# Shaping an antibody against an acylphosphatase

The starting design is an antibody Fv modelled against an acylphosphatase from Anaerolineae. Its structures and binding outcomes may be plausible, but all are computed and none is measured.

Target: MADENSSRASIHIRVWGCVQGVGFRAYVAQKASLLGINGNVEHDQVETHAEGNREALETFLVEVKKGPSASNVTEDKVEWGVFRGEFKRFRVRWF

Starting design: VH: QVKLVQSGAEVKKPGASVKVSCKASGYNFTSHYMAWVRQAPGQGLEWIGEIDPKNGNANYAQKFQGRATMTADTSTSTVYMELSSLRSEDTAVYYCARGSSPDGDEAVWGQGTTVTVSS VL: DIQMTQSPSSLSASVGDRVTITCQASQDIFYYLNWYQQKPGKAPKLLIYYADELQSGVPSRFSGSGSGTDYTFTISSLQPEDIATYYCQQFLVIDYTFGGGTKVEIK

Computed backbone of the complex, before any changes:
């Protein structure tokens, strides 16, 4: 079993499609909070940076690519990285 | 200094529309959402919606969906909120507000615009 | 949407008293909660965001705490200039609902 440091990661997710005006910001913040991960989400397109437990981030990625029911995600870009401890909560950048 | 300046008071008849403006200065207009909040006389605060000035996309409270329309004009750094099919219950002070960023930028409120709807 | 039940609706206290105001959300809002102060004839002023983080320039006698559905706003030592109405607001789920407000007066 990996130690706690090796089990943590960061992720940068961007999604495109019918993603504006569908409550995507609230959806992402809610999923992040339920999964106990930290980061932020921006409003000008759905772009989120998150860090935490790798399994939680994998679930988060699935949920972000799915999107809220009114959305239609057609494209995504995903970049994994090392855990840096740079976020203390999950924040909405524009509110 | 960050400043939000709203248009003047309005008196309207039921069934009319009103359009309130909110001119922003002192920051990058497209860097923050702008929210609209109203307060009827002697009552609490009610969130109407928000607009992203960068792309013009808005989210509306369910109660206002279909009656409220928010727009932004980046050339004048001005946000507009139009409320149609006015009723006496829409009598309120209407505020624009720039929310905080995740980095803790100060929230800024406009001075408020009184809209009176009377027959 | 999420209902915010704020209590009490009004209170009277003496200068120097500890004042406590509560908000209860109809579902978990984690830490997505603001506290505002509004003086008569003025726009609201943000005091606390994310449940417990003080806005810059806000006196340290103001504090917030809570998690889940239950949140508390405290003035540790009430001052004359704290006469105002206080509102909570959740900002997790659109519509971003406010509590009903608590009017604070000096005895």
């Amino acid at each position: 079993m990996a130690d706690e440091n090796s089990s943590r990661a960061s992720i940068h997710i961007r999604v495109w499609g019918c993603v504006q005006g569908v409550g995507f910001r609230a959806y992402v913040a809610q999923k992040a909070s339920l999964l106990g991960i930290n980061g932020n989400v921006e409003h000008d397109q759905v772009e989120t940076h998150a860090e935490g437990n790798r399994e939680a981030l994998e679930t988060f990625l699935v949920e972000v690519k799915k999107g809220p029911s009114a959305s239609n995600v057609t494209e995504d870009k995903v970049e994994w990285g090392v855990f840096r401890g740079e976020f203390k909560r999950f924040r909405v950048r524009w509110f | 200094q960050v400043k939000l300046v709203q248009s003047g008071a309005e008196v309207k008849k039921p069934g009319a529309s009103v359009k309130v403006s909110c001119k922003a200065s002192g920051y990058n207009f497209t860097s923050h959402y702008m929210a609209w909040v109203r307060q009827a006389p002697g009552q609490g605060l009610e969130w109407i919606g928000e607009i992203d000035p960068k792309n013009g996309n808005a989210n509306y409270a369910q109660k206002f969906q279909g009656r409220a329309t928010m727009t932004a004009d980046t050339s004048t750094s001005t946000v507009y909120m139009e409320l149609s099919s006015l009723r006496s219950e829409d009598t309120a002070v209407y505020y624009c507000a720039r929310g905080s960023s995740p980095d803790g930028d100060e929230a800024v409120w406009g001075q408020g615009t009184t809209v009176t709807v009377s027959s | 949407d999420i209902q915010m039940t704020q209590s009490p609706s009004s209170l009277s206290a003496s200068v120097g008293d500890r004042v406590t105001i509560t908000c209860q959300a109809s579902q978990d809002i984690f830490y997505y909660l603001n506290w505002y102060q509004q003086k008569p004839g003025k726009a609201p002023k943000l005091l606390i965001y994310y449940a417990d983080e003080l806005q810059s320039g806000v006196p340290s006698r103001f504090s917030g705490s809570g998690s889940g559905t239950d949140y508390t706003f405290t003035i540790s030592s009430l001052q004359p200039e704290d006469i105002a109405t206080y509102y909570c607001q959740q900002f997790l789920v659109i519509d971003y609902t406010f509590g009903g407000g608590t009017k604070v007066e000096i005895k």

Numbering runs sequentially along each chain rather than by an antibody scheme. The light chain rests on a target helix at A29, Q30, S33 and L34, and forms salt bridges with target R89 and R91. The heavy chain reaches target Q20, R25, H43, D44, R91, R93 and W94.

## Around the target's C-terminal tail

Problem: Heavy-chain S101, in CDR-H3, only grazes target R93. If the S101I variant were built, would it be expected to beat the starting design at binding?

Solution: Most likely, yes, and the change is kept. Isoleucine merely brushes target V92, R93 and W94, but heavy-chain S100 gains a backbone-to-backbone hydrogen bond with W94. The branched side chain may favor a loop shape that suits the tail.

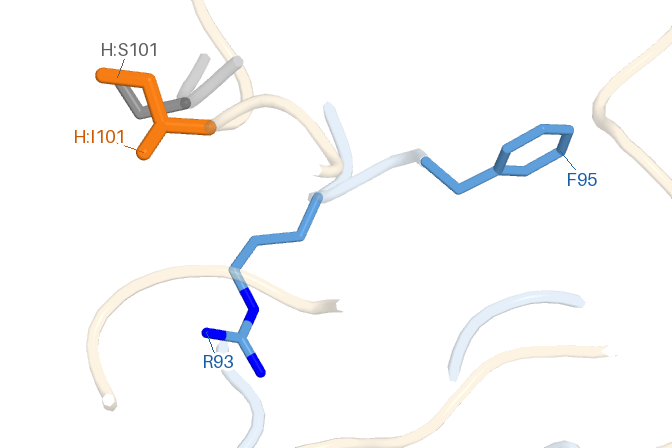
Heavy-chain S101I, with the old side chain gray, the new one orange, and target R93 and F95 blue. Dashes in these pictures mark polar contacts in a single prediction; the discussion ignores those that don't recur across predictions.

Problem: Light-chain Q89, in CDR-L3, lies against target F95. What would you expect from Q89A?

Solution: Expect stronger binding, probably; this becomes the running best. Alanine makes no lasting target contact, while other contacts rearrange. Removing a polar side chain may leave a roomier, greasier space for the target's phenyl ring.

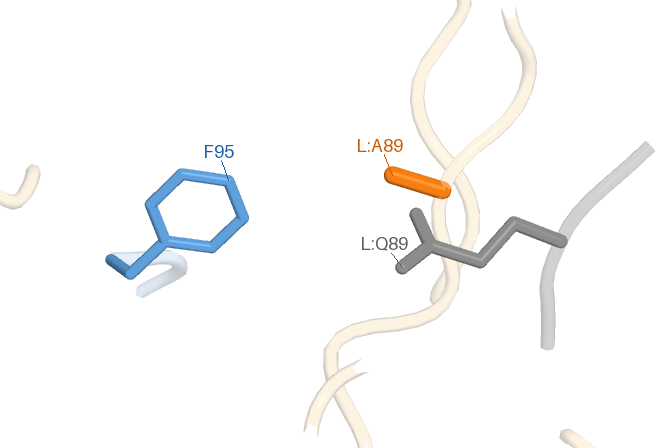
Light-chain Q89A beside target F95.

## The second CDR of each chain

Problem: Heavy-chain E50 forms salt bridges with target R25 and R93. Can the E50F variant out-bind the running best?

Solution: No, it is predicted to fall short. Phenylalanine reaches target F95, but that apparently cannot make up for removing the arginines' acidic partner.

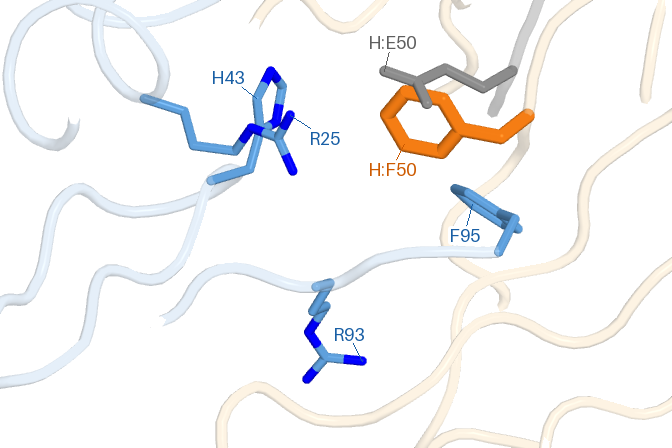
Heavy-chain E50F with target R25, H43, R93 and F95.

Problem: Light-chain Y50 rests against target R91 and W94, and hydrogen-bonds to R89 and the V92 backbone. Is binding worse or better with Y50Q?

Solution: Far worse, by prediction. Glutamine finds hydrogen bonds to target R91 and the F90 backbone but loses V92 and W94. Tyrosine's broad ring and long reach probably matter more than the new bonds.

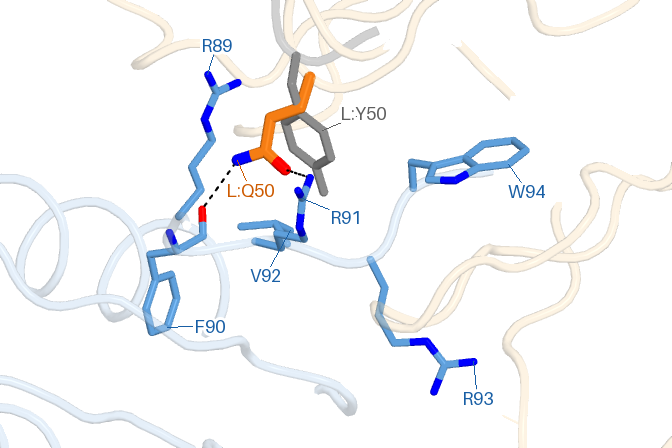
Light-chain Y50Q with target residues R89 through W94.

## The surroundings of target W94

Problem: Light-chain N34, in CDR-L1, touches target W94. If the N34D variant were built, would it be predicted to bind better than the running best?

Solution: Probably not; it would fall far short. No reliable pose emerges, so contacts cannot explain the result. A negative charge may be costly to bury beside tryptophan.

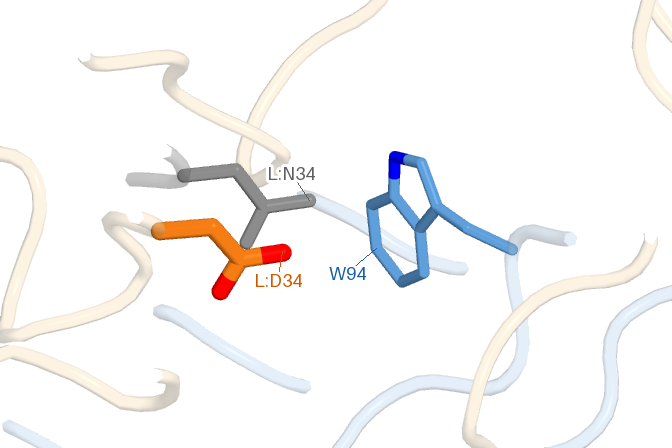
Light-chain N34D beside target W94.

Problem: Heavy-chain S100, in CDR-H3, nestles against target W94 and hydrogen-bonds to its backbone. What would you expect from S100G?

Solution: Expect roughly unchanged binding, so serine stays. Glycine preserves the backbone pairing, and heavy-chain I101 and A107 gain contacts with target W94, perhaps offsetting the missing side chain.

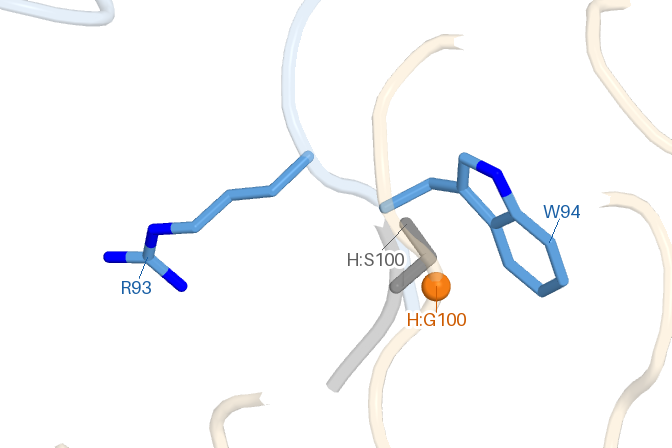
Heavy-chain S100G with target R93 and W94.

Problem: Heavy-chain D105, also in CDR-H3, has only glancing contact with target W94. Can the D105P variant out-bind the running best?

Solution: No, its modelled binding is weaker. Proline does settle against target W94, but heavy-chain E50 loses its salt bridge with target R25. Stiffening the loop here may shift the wider fit.

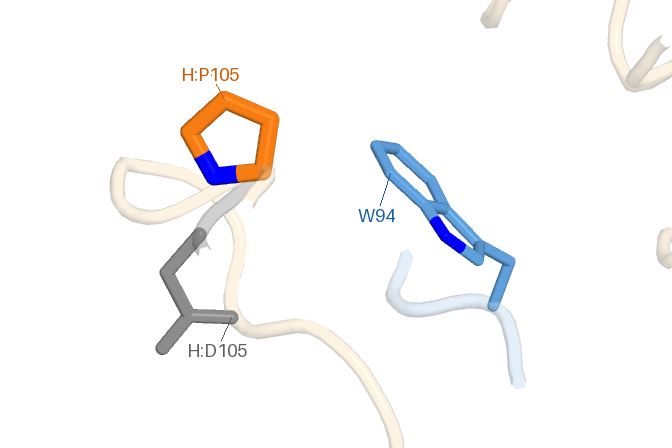
Heavy-chain D105P beside target W94.

Problem: Light-chain Y50 spans target R89, R91, V92 and W94. Is binding worse or better with Y50T?

Solution: Much worse, as computed. Threonine holds only target R89. Like glutamine, it misses V92 and W94, which suggests that this site needs tyrosine's reach.

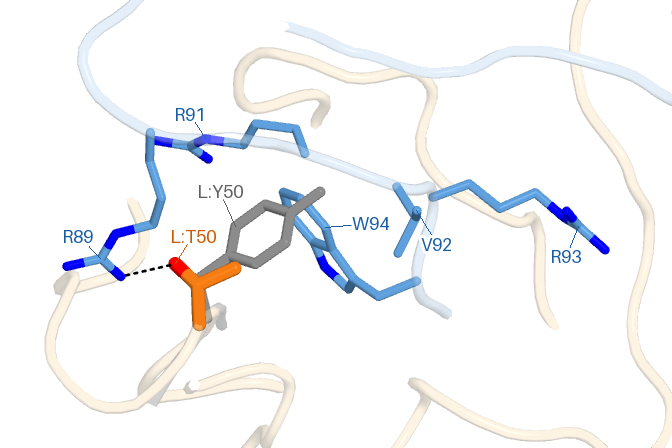
Light-chain Y50T with target R89, R91, V92 and W94.

Problem: Heavy-chain S100 pairs its backbone with that of target W94. Would an S100R variant, once built, be expected to beat the running best at binding?

Solution: Probably not; it would trail badly. Arginine only skims target R93, W94 and F95, and the backbone pairing disappears. It is probably too bulky, and its charge may sit poorly near R93.

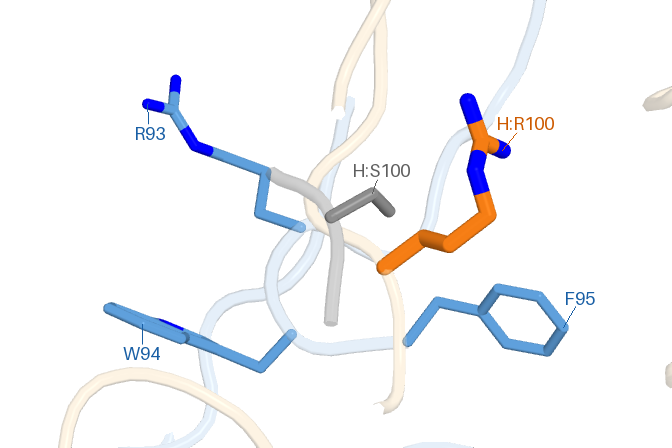
Heavy-chain S100R with target R93, W94 and F95.

## The edge of CDR-L2

Problem: Light-chain Q55 has no consistent contact with the target. What would you expect from Q55G?

Solution: Expect tighter binding, probably, and the change carries forward. Glycine makes no steady contact either, yet heavy-chain S100 gains a hydrogen bond to target W94, and heavy-chain D103 gains one to target N40. The effect seems indirect, perhaps giving CDR-H3 room to settle.

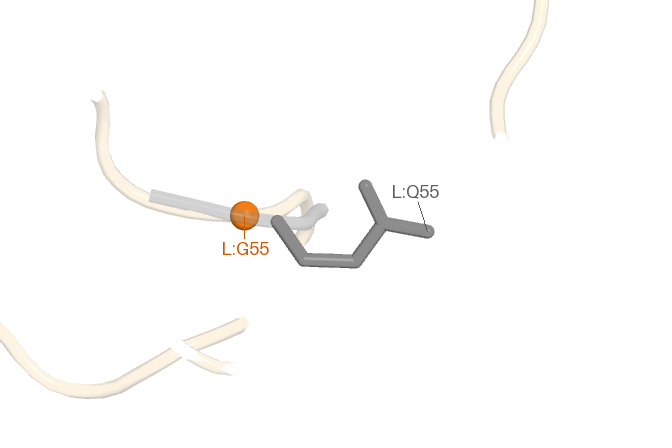
Light-chain Q55G, with no target residue near enough to draw.

## The heavy-chain loops

Problem: Heavy-chain Y33, in CDR-H1, hydrogen-bonds to target D44 and leans on R93. Can the Y33I variant out-bind the running best?

Solution: No, it is expected to bind less well. Isoleucine touches target H43 and R93 but has no hydroxyl to offer D44, a likely source of the loss.

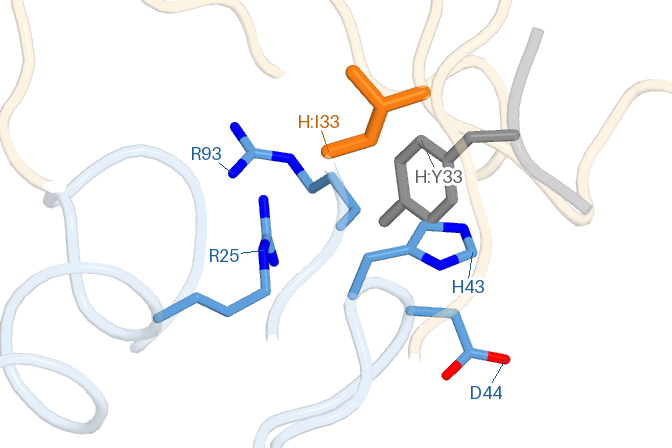
Heavy-chain Y33I with target R25, H43, D44 and R93.

Problem: Heavy-chain P102, in CDR-H3, fits among target N40, E42, R91, V92 and R93. Is binding worse or better with P102N?

Solution: Worse, in the prediction. Asparagine gives up that patch and just brushes target W94, while heavy-chain S100 and D103 lose hydrogen bonds. Proline's rigid ring probably both fills the site and braces the loop.

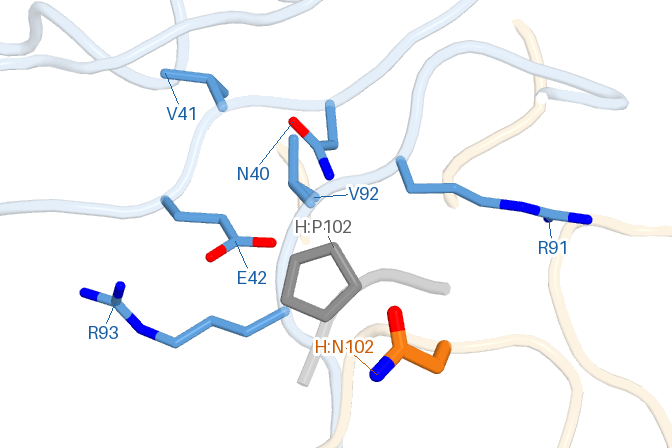
Heavy-chain P102N with target N40 through E42 and R91 through R93.

Problem: Heavy-chain S100 now hydrogen-bonds to both the backbone and side chain of target W94. If built, would the S100T variant be expected to bind better than the running best?

Solution: Probably not; it would lag far behind. Threonine keeps the bonds to that backbone but not to the side chain, and heavy-chain D103 lets go of target N40 and F87. Even an added methyl group seems to crowd this spot.

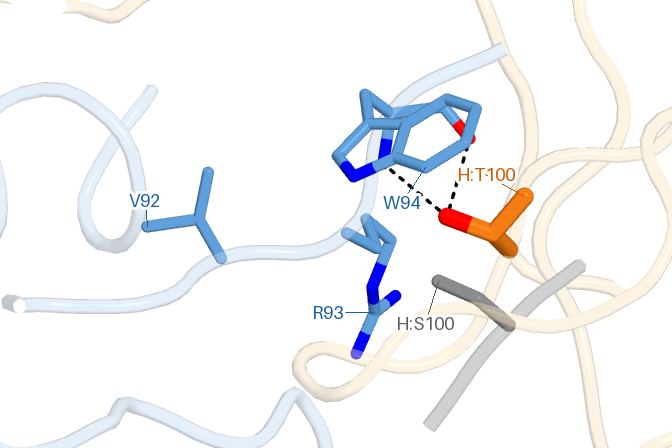
Heavy-chain S100T with target V92, R93 and W94.

## The light-chain aromatic residues

Problem: Light-chain F91, in CDR-L3, presses against target V92 and W94. What would you expect from F91W?

Solution: Expect much weaker binding, likely. Tryptophan retains target W94 but loses V92, and target F95 parts from heavy-chain W47 and light-chain F98. The larger ring may push the tail out of position.

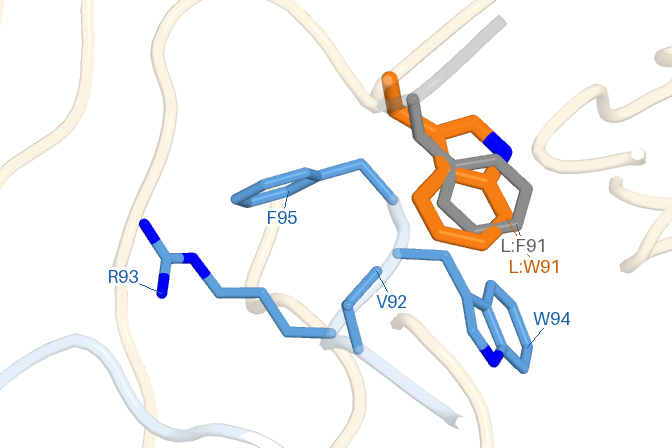
Light-chain F91W with target V92 through F95.

Problem: Light-chain Y31, in CDR-L1, lies along target R89 and hydrogen-bonds to the F90 backbone. Can the Y31P variant out-bind the running best?

Solution: No, predicted binding drops. Proline makes no stable target contact, probably because it lacks tyrosine's length and cannot donate a hydrogen bond.

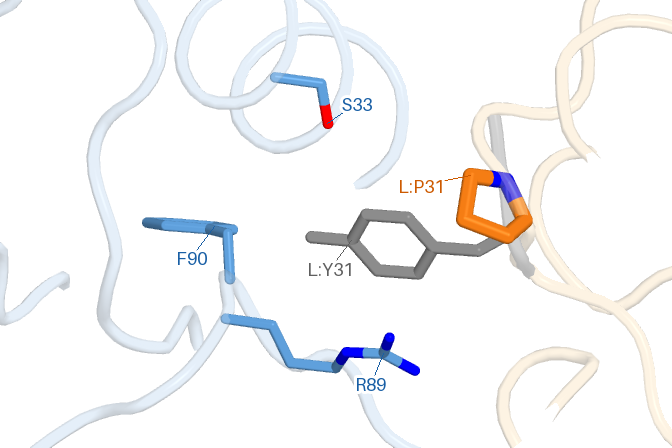
Light-chain Y31P with target S33, R89 and F90.

## Where CDR-H3 meets the tail

Problem: Heavy-chain S100 sits snugly against target W94, held by hydrogen bonds. Is binding worse or better with S100Y?

Solution: Far worse, by prediction. There is no dependable pose from which to read contacts. Crowding would fit the pattern, since glycine is tolerated here while arginine and threonine are not.

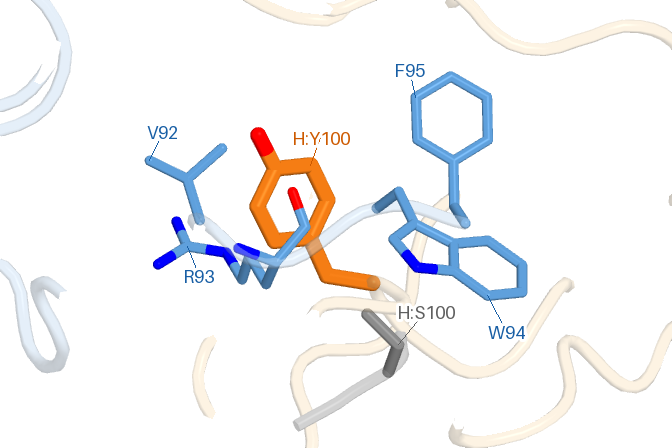
Heavy-chain S100Y laid onto the earlier design's pose, with target V92 through F95.

## The whole interface

The best design combines heavy-chain S101I with light-chain Q89A and Q55G. It is predicted to bind far better than the start, with a confidently modelled interface.

Final design: VH: QVKLVQSGAEVKKPGASVKVSCKASGYNFTSHYMAWVRQAPGQGLEWIGEIDPKNGNANYAQKFQGRATMTADTSTSTVYMELSSLRSEDTAVYYCARGSIPDGDEAVWGQGTTVTVSS VL: DIQMTQSPSSLSASVGDRVTITCQASQDIFYYLNWYQQKPGKAPKLLIYYADELGSGVPSRFSGSGSGTDYTFTISSLQPEDIATYYCAQFLVIDYTFGGGTKVEIK

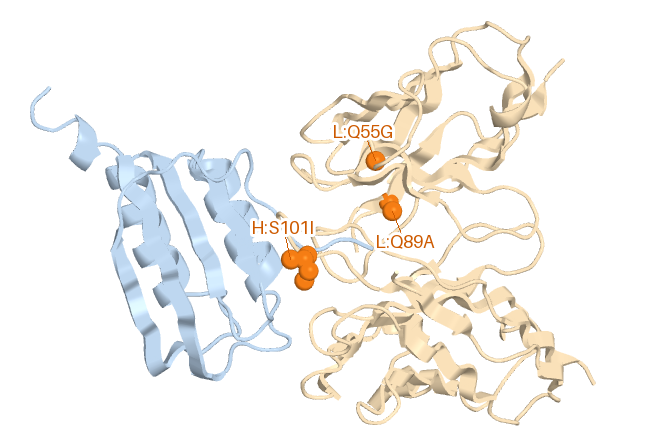
The final complex, with the target pale blue, the binder pale orange and the changed side chains as orange spheres.

The predictions favor a binder that cradles target W94 and F95 between its chains. Framework aromatics, including heavy-chain W47 and light-chain Y36 and F98, surround target F95. Target W94 is best served by tyrosine at light-chain 50, phenylalanine at light-chain 91, neutral asparagine at light-chain 34, and serine or glycine at heavy-chain 100.

Around this core, the predictions favor acids facing the target's arginines, notably heavy-chain E50, along with proline at heavy-chain 102 and hydrogen-bonding tyrosines at heavy-chain 33 and light-chain 31. Small residues at light-chain 89 and 55 and isoleucine at heavy-chain 101 appear to help indirectly. The predictions argue against crowding the tail, placing an acid at light-chain 34 or a proline at heavy-chain 105, and trading salt bridges or tyrosine hydrogen bonds for hydrophobic contact alone.